# A nanobody against L-dopachrome isomerase

The target was L-dopachrome isomerase from an unclassified Bacteroidota bacterium.

Target sequence: MPLIRIQTNTFIENYGKLSEALTVLASEWLNKPKKYIMVMFMPELSMTMAGNFEPCAFIEFSSISLERSQIKPISIGLTNYISRELNIRSDRIYIEFKNAEAECWSCDGVTFG

Starting nanobody, numbered sequentially along the chain: QVQLVESGGGLVQAGGTLKLSCAASGSISSFSGMAWYRQAPGKQRELVASINKGGYTNYADSVKGRFTISKDNAENTLYLRMNSLKPEDTAVYYCKAAITESGRRYSYWGQGTQVTVSS

In silico complex, binder last:
Amino acid sequence: MPLIRIQTNTFIENYGKLSEALTVLASEWLNKPKKYIMVMFMPELSMTMAGNFEPCAFIEFSSISLERSQIKPISIGLTNYISRELNIRSDRIYIEFKNAEAECWSCDGVTFG
Amino acid sequence: QVQLVESGGGLVQAGGTLKLSCAASGSISSFSGMAWYRQAPGKQRELVASINKGGYTNYADSVKGRFTISKDNAENTLYLRMNSLKPEDTAVYYCKAAITESGRRYSYWGQGTQVTVSS
């Protein structure tokens, strides 16, 4: 089930707005119900890229049954959204995609595999 | 553990200038970032301007070009210079400090200073 974890050295103004938008986007990208989507923010970090503190972000996008054909469109869409909303240059946004095994993901004490 | 005390608020006519200060009890050079927020009556607290550890700044669209955030590491003080003030800028202004320690993130807030911009 999907998790989007956003780590950044920027300040975030409206977590609710961002979380709601990312939940909708992830549901559309993955064709999965919104109720299974989790969004996590870790802002205001001491982070550098290329040795400097200019705004940057590292994003972890995890899901069960994440297909390779889904990755490139999500990469483009997620980068563009985060760049616009957080005022971060797109070339300073890393996204790591993780395809999780269903048996290694649990909710309510029950694995998905 | 970090105390933040804002000052410099007050009543000013539209078009006027104010300079807010936020004195910190700790060494601000070690903070991951600092910011000014504001809260108008009946509204949610909003980010006005931020400055990260490397000195990179960001501003809300509504204040861009009019407000300037800066810090003085030697004086452990964060500043907000507000030019061309508008009645819409009327709010309580809060200082925030962000500190990352041992992989944990901590936030500290000041008590706020009132800014009132009359027409």
């Amino acid at each position: 089930m999907p998790l989007i974890r956003i780590q950044t050295n920027t300040f975030i103004e409206n977590y609710g707005k961002l979380s709601e938008a990312l939940t909708v986007l992830a549901s559309e990208w993955l064709n999965k119900p919104k109720k299974y989507i989790m969004v996590m923010f870790m802002p205001e970090l001491s982070m550098t890229m290329a040795g400097n503190f200019e705004p940057c972000a590292f994003i972890e996008f995890s899901s069960i049954s994440l297909e390779r054909s889904q990755i490139k469109p999500i990469s483009i869409g997620l980068t563009n959204y985060i760049s616009r909303e957080l005022n971060i240059r797109s070339d300073r946004i890393y996204i790591e995609f993780k395809n999780a095994e269903a048996e290694c993901w649990s909710c309510d004490g029950v694995t998905f595999g | 553990q970090v105390q933040l005390v804002e000052s410099g608020g007050g009543l000013v006519q539209a078009g006027g200038t104010l300079k807010l200060s936020c004195a910190a009890s700790g060494s601000i050079s070690s903070f991951s970032g600092m910011a000014w927020y504001r809260q108008a009556p009946g509204k949610q607290r909003e980010l006005v301007a931020s400055i990260n550890k490397g000195g990179y700044t960001n501003y809300a669209d509504s204040v861009k070009g009019r407000f300037t955030i800066s810090k003085d590491n030697a004086e452990n003080t964060l500043y907000l210079r507000m030019n061309s003030l508008k009645p819409e800028d009327t709010a309580v202004y809060y200082c925030k400090a962000a500190i990352t320690e041992s992989g944990r993130r901590y936030s500290y807030w000041g008590q706020g200073t009132q800014v009132t911009v009359s027409s």

Every structure and outcome here was predicted by computer, and none was confirmed by experiment.

## CDR2 and CDR3

The first candidate was N52L/R105N, and what it produced was far tighter predicted binding. In CDR2, N52 had hydrogen-bonded to the backbone of target F53; leucine instead nestled against target N9, T10, F11 and P55. In CDR3, asparagine traded R105's salt bridge with target E44 and backbone hydrogen bond to P43 for packing against L45. The binder's S32 and Y56 also lost some contacts. Broader nonpolar packing may have outweighed these losses, though this pair could not apportion the credit. It became the current lead.

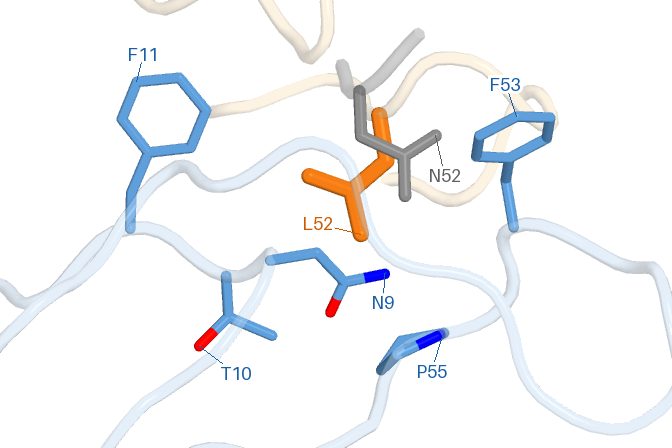
N52L, with the old side chain gray, the new one orange, and target N9, T10, F11, F53 and P55 blue. The close-ups each come from a single predicted structure, whose polar contacts are dashed; some don't hold up in repeat predictions, and the text doesn't count them.

Predicted binding under G54N/K96L was severely impaired. The binder's G54 had grazed target F53, and K96 in CDR3 had formed a salt bridge with target E44. The variant could not be placed reliably. Leucine cannot pair with an acid, a plausible cost, but either swap could have been responsible.

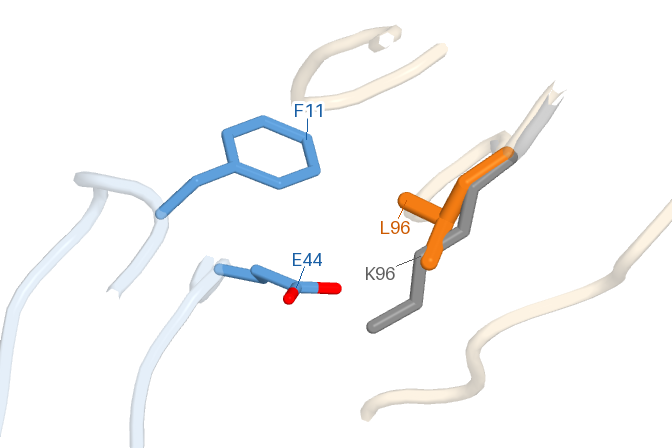
K96L laid onto the earlier pose, near target F11 and E44.

When L52P/T100D was introduced into the current lead, modelled binding declined sharply, leaving no dependable pose. Proline may have disturbed L52's packing around target F11. Alternatively, aspartate at CDR3 position 100, where threonine had rested on target S46, may have brought unwelcome charge near target E44.

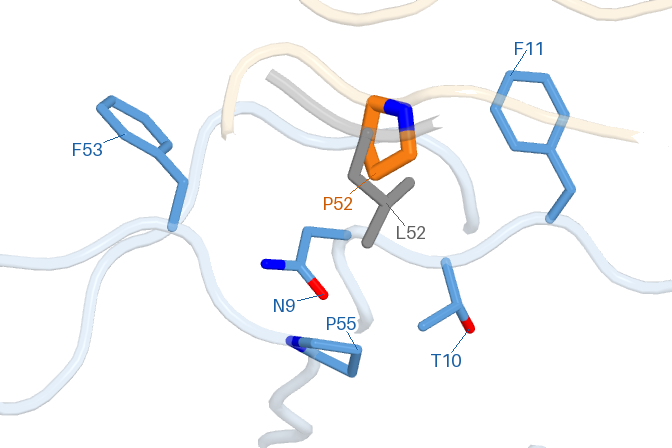
L52P with target N9, T10, F11, F53 and P55.

With K53R, the target was predicted to be held more tightly. Both lysine and arginine lay against target F53, so the contacts alone did not explain the gain, although arginine's flat guanidinium group often suits an aromatic ring. This swap joined the current lead.

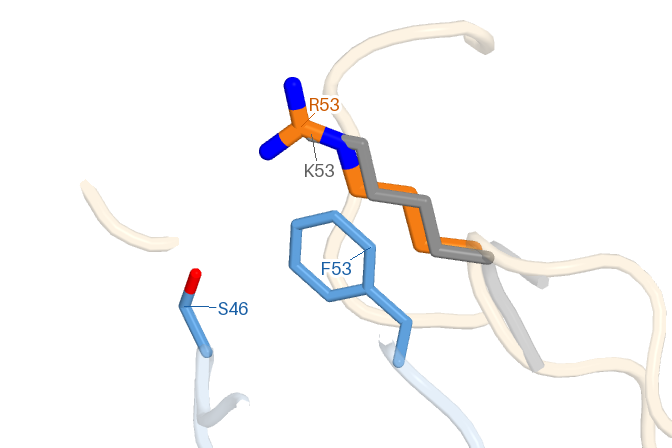
K53R with target S46 and F53.

## Around target F11 and F53

G33R/R53Q against the current lead gave the lead a large predicted advantage. The binder's G33, in CDR1, had only brushed target F11, while R53 had leaned on target F53. No trustworthy pose emerged, so crowding at 33 could not be separated from losing the arginine at 53.

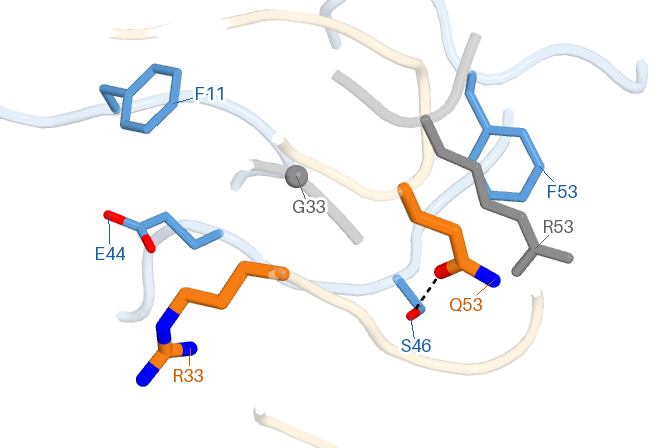
G33R/R53Q with target F11, E44, S46 and F53.

What A35L produced was much weaker computed binding. This CDR1 alanine had sat against target F11, and with leucine the complex had no convincing arrangement. Leucine suits a phenyl ring chemically, so the likelier problem was lack of room.

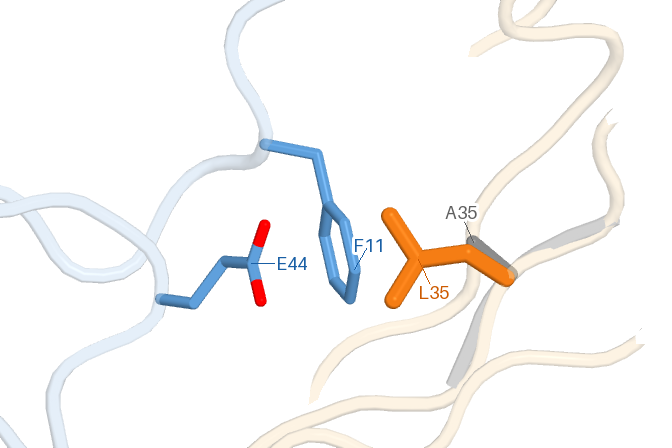
A35L laid onto the earlier pose, near target F11 and E44.

Modelled binding under G33A/G54R was heavily impaired, and the pose became uncertain. The binder's G33 had skimmed target F11, and G54 had skimmed target F53 and E54. Glycine fits tight spaces and permits unusual backbone angles, and either position may have needed that.

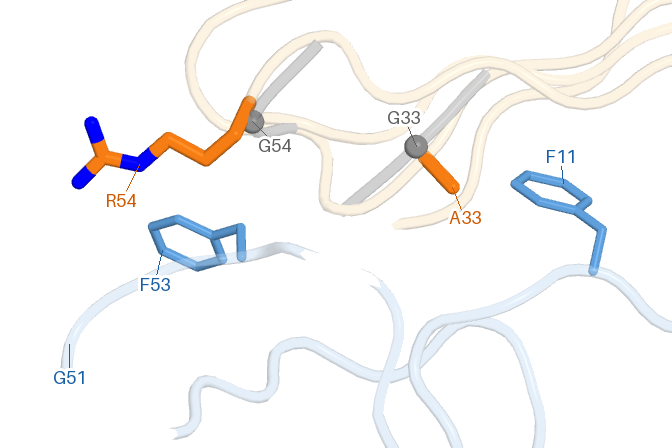
G33A/G54R laid onto the earlier pose, near target F11, G51 and F53.

When G33N/S107I was introduced, predicted binding fell steeply, again without a reliable pose. Asparagine added bulk beside target F11, while isoleucine replaced a CDR3 serine just within reach of target E44. Crowding at the first site or a greasy group beside an acid could each have hurt.

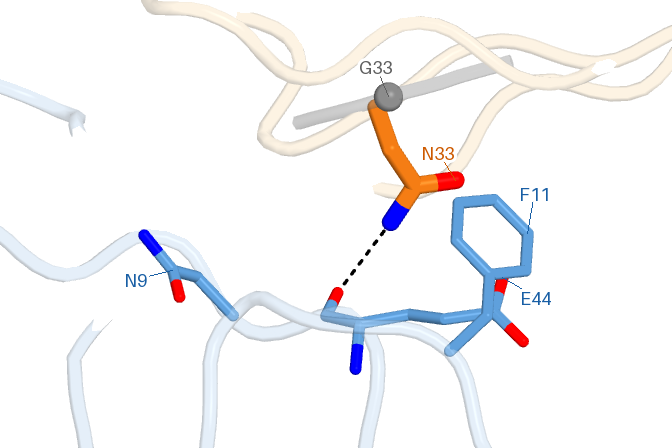
G33N with target N9, F11 and E44.

## Along CDR2

With Y56T, the target was expected to be held about equally tightly. The binder's tyrosine had packed against target P55 and hydrogen-bonded to N87. Threonine kept the P55 contact and bonded to target E54 instead, suggesting that the ring was dispensable. The current lead retained tyrosine.

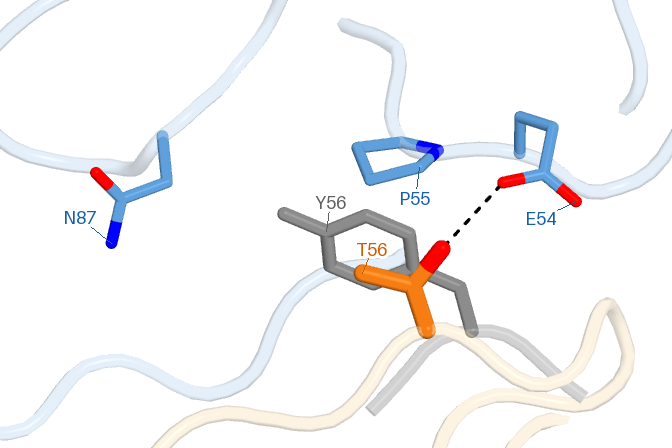
Y56T with target E54, P55 and N87.

G54Y against the current lead went decisively to the lead in predicted binding. Glycine had made only glancing contact with target F53 and E54, and tyrosine yielded no credible pose. This lone swap suggested that the loop needed glycine's small size or flexibility, which would also fit the earlier asparagine and arginine results.

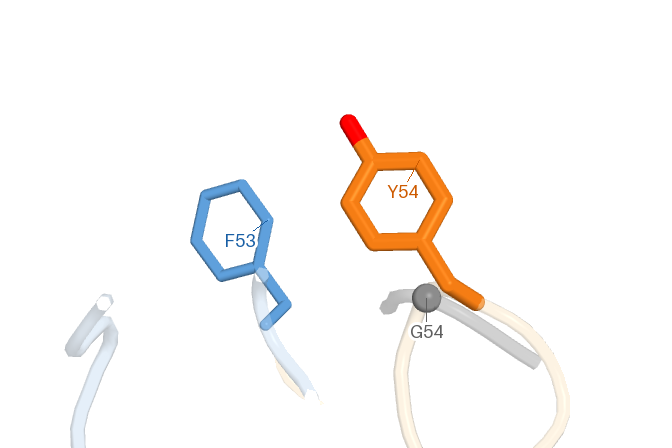
G54Y with target F53.

What S50Y produced was tighter modelled binding. The binder's serine had touched target F11, whereas tyrosine covered both T10 and F11. Elsewhere, binder L52 gave up its contact with target T10, and binder S107 gained a hydrogen bond to target E44. The ring probably filled space that serine had left open, and the current lead took on Y50.

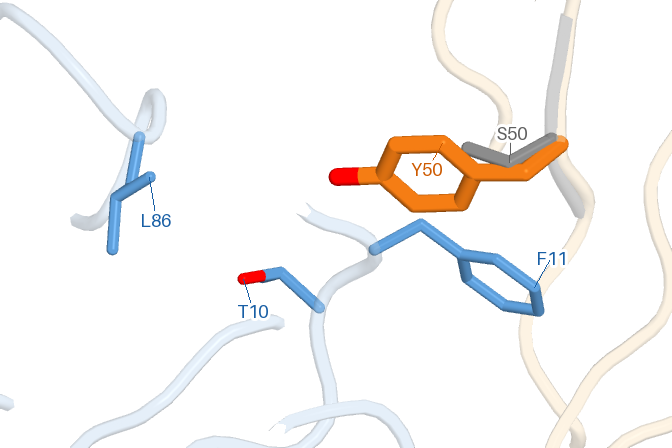
S50Y with target T10, F11 and L86.

## CDR1 and CDR2 at the target's loops

Predicted binding under G33L was greatly impaired, with no secure pose. Here the binder's glycine beside target F11 was changed alone. Together with the paired arginine, alanine and asparagine swaps, this pointed to a site with little tolerance for any side chain.

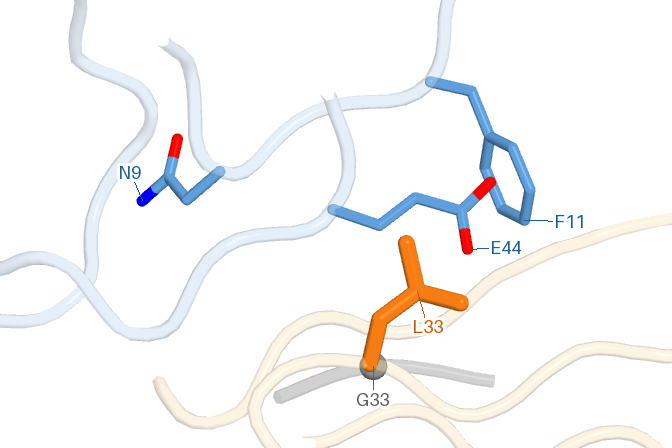
G33L with target N9, F11 and E44.

When L52N restored the starting residue, computed binding dropped markedly. Leucine had been packing against target N9, F11 and P55, and asparagine left the placement unresolved. This supported a real contribution from leucine's nonpolar surface, at least alongside the binder's Y50 and R53.

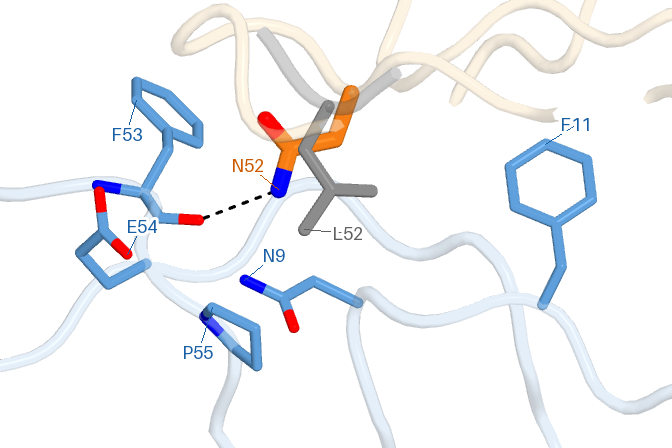
L52N with target N9, F11, F53, E54 and P55.

With S32T, the predicted hold on the target was about as tight as before. This CDR1 serine had packed against target S46 and hydrogen-bonded to its backbone; threonine rested on target L45 instead. The binder also lost N105's contact with target L45 and S107's bond to target E44, so these looked individually expendable. Serine stayed.

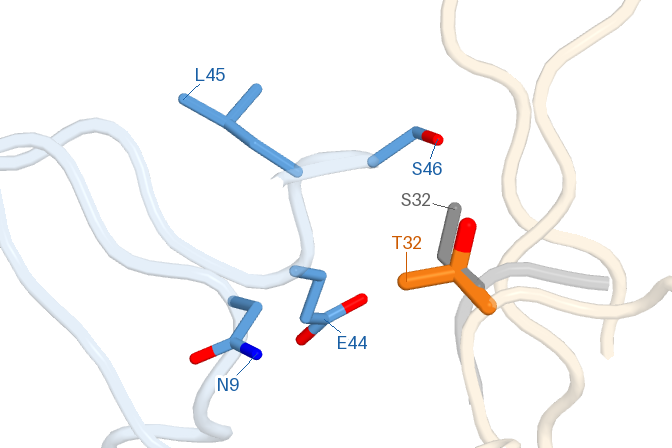
S32T with target N9, E44, L45 and S46.

A35G/G54R against the current lead left the lead far ahead in modelled binding, and the variant lacked a believable pose. It removed the binder's methyl group from against target F11 and put a long side chain near target F53. Since every replacement of G54 had fared badly, the effect of A35G itself remained unknown.

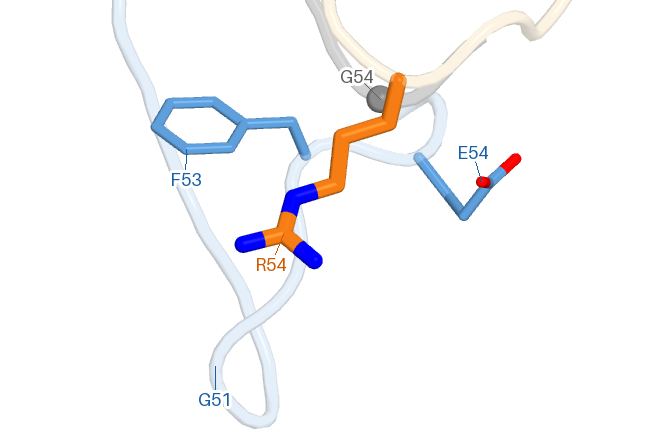
G54R with target G51, F53 and E54.

## CDR3 beside target L45

What N105T produced was essentially unaltered predicted binding. Asparagine had packed against target L45, while threonine only brushed P43, E44 and L45. Binder Y56 regained its hydrogen bond to target N87, and binder S107 lost its bond to target E44. Close packing at 105 seemed optional, and asparagine was kept.

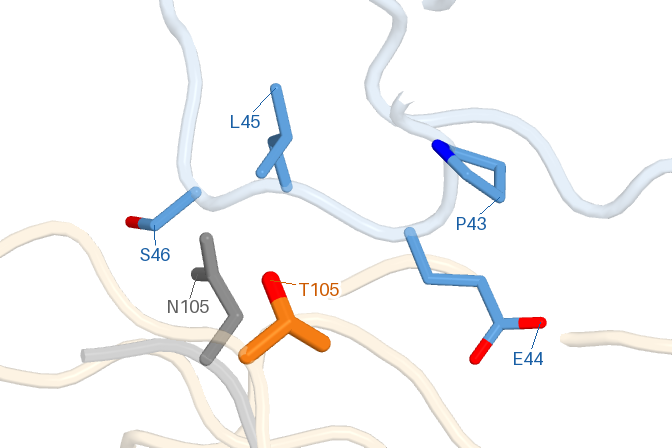
N105T with target P43, E44, L45 and S46.

## What the target wants

The best design carried S50Y/N52L/K53R/R105N. It had a confidently modelled interface and far better predicted binding than the start.

Final nanobody: QVQLVESGGGLVQAGGTLKLSCAASGSISSFSGMAWYRQAPGKQRELVAYILRGGYTNYADSVKGRFTISKDNAENTLYLRMNSLKPEDTAVYYCKAAITESGRNYSYWGQGTQVTVSS

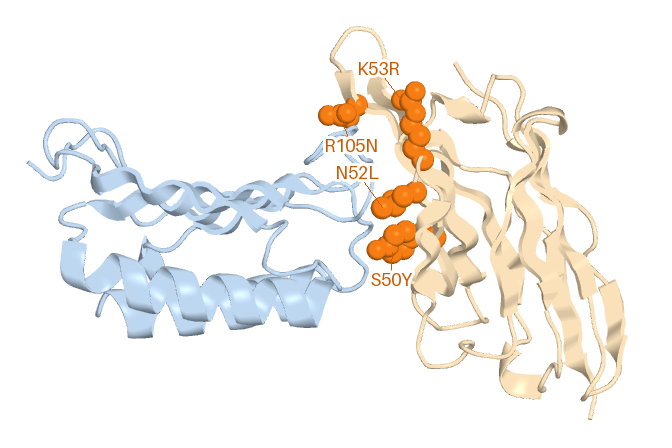
The final complex, with the target pale blue, the binder pale orange and the side chains that differ from the start as orange spheres.

The predictions favored a snug, largely nonpolar cover over target F11 and its neighbors: an aromatic ring at binder position 50, leucine at 52 and a small alanine at 35. Against target F53, they preferred arginine to lysine at binder position 53. The best design also kept the salt bridge from binder K96 to target E44 and the packing of binder T100 on target S46, though neither position was changed alone. Binder positions 32, 56 and 105 were more forgiving, each accepting threonine with little change.

The modelled results argued against replacing the binder's glycines at 33 and 54, adding bulk at 35, or returning 52 to a polar asparagine. Around target F11, they rewarded a larger side chain at binder position 50 but penalized one at 33 or 35, so added bulk appeared to help only where there was room for it.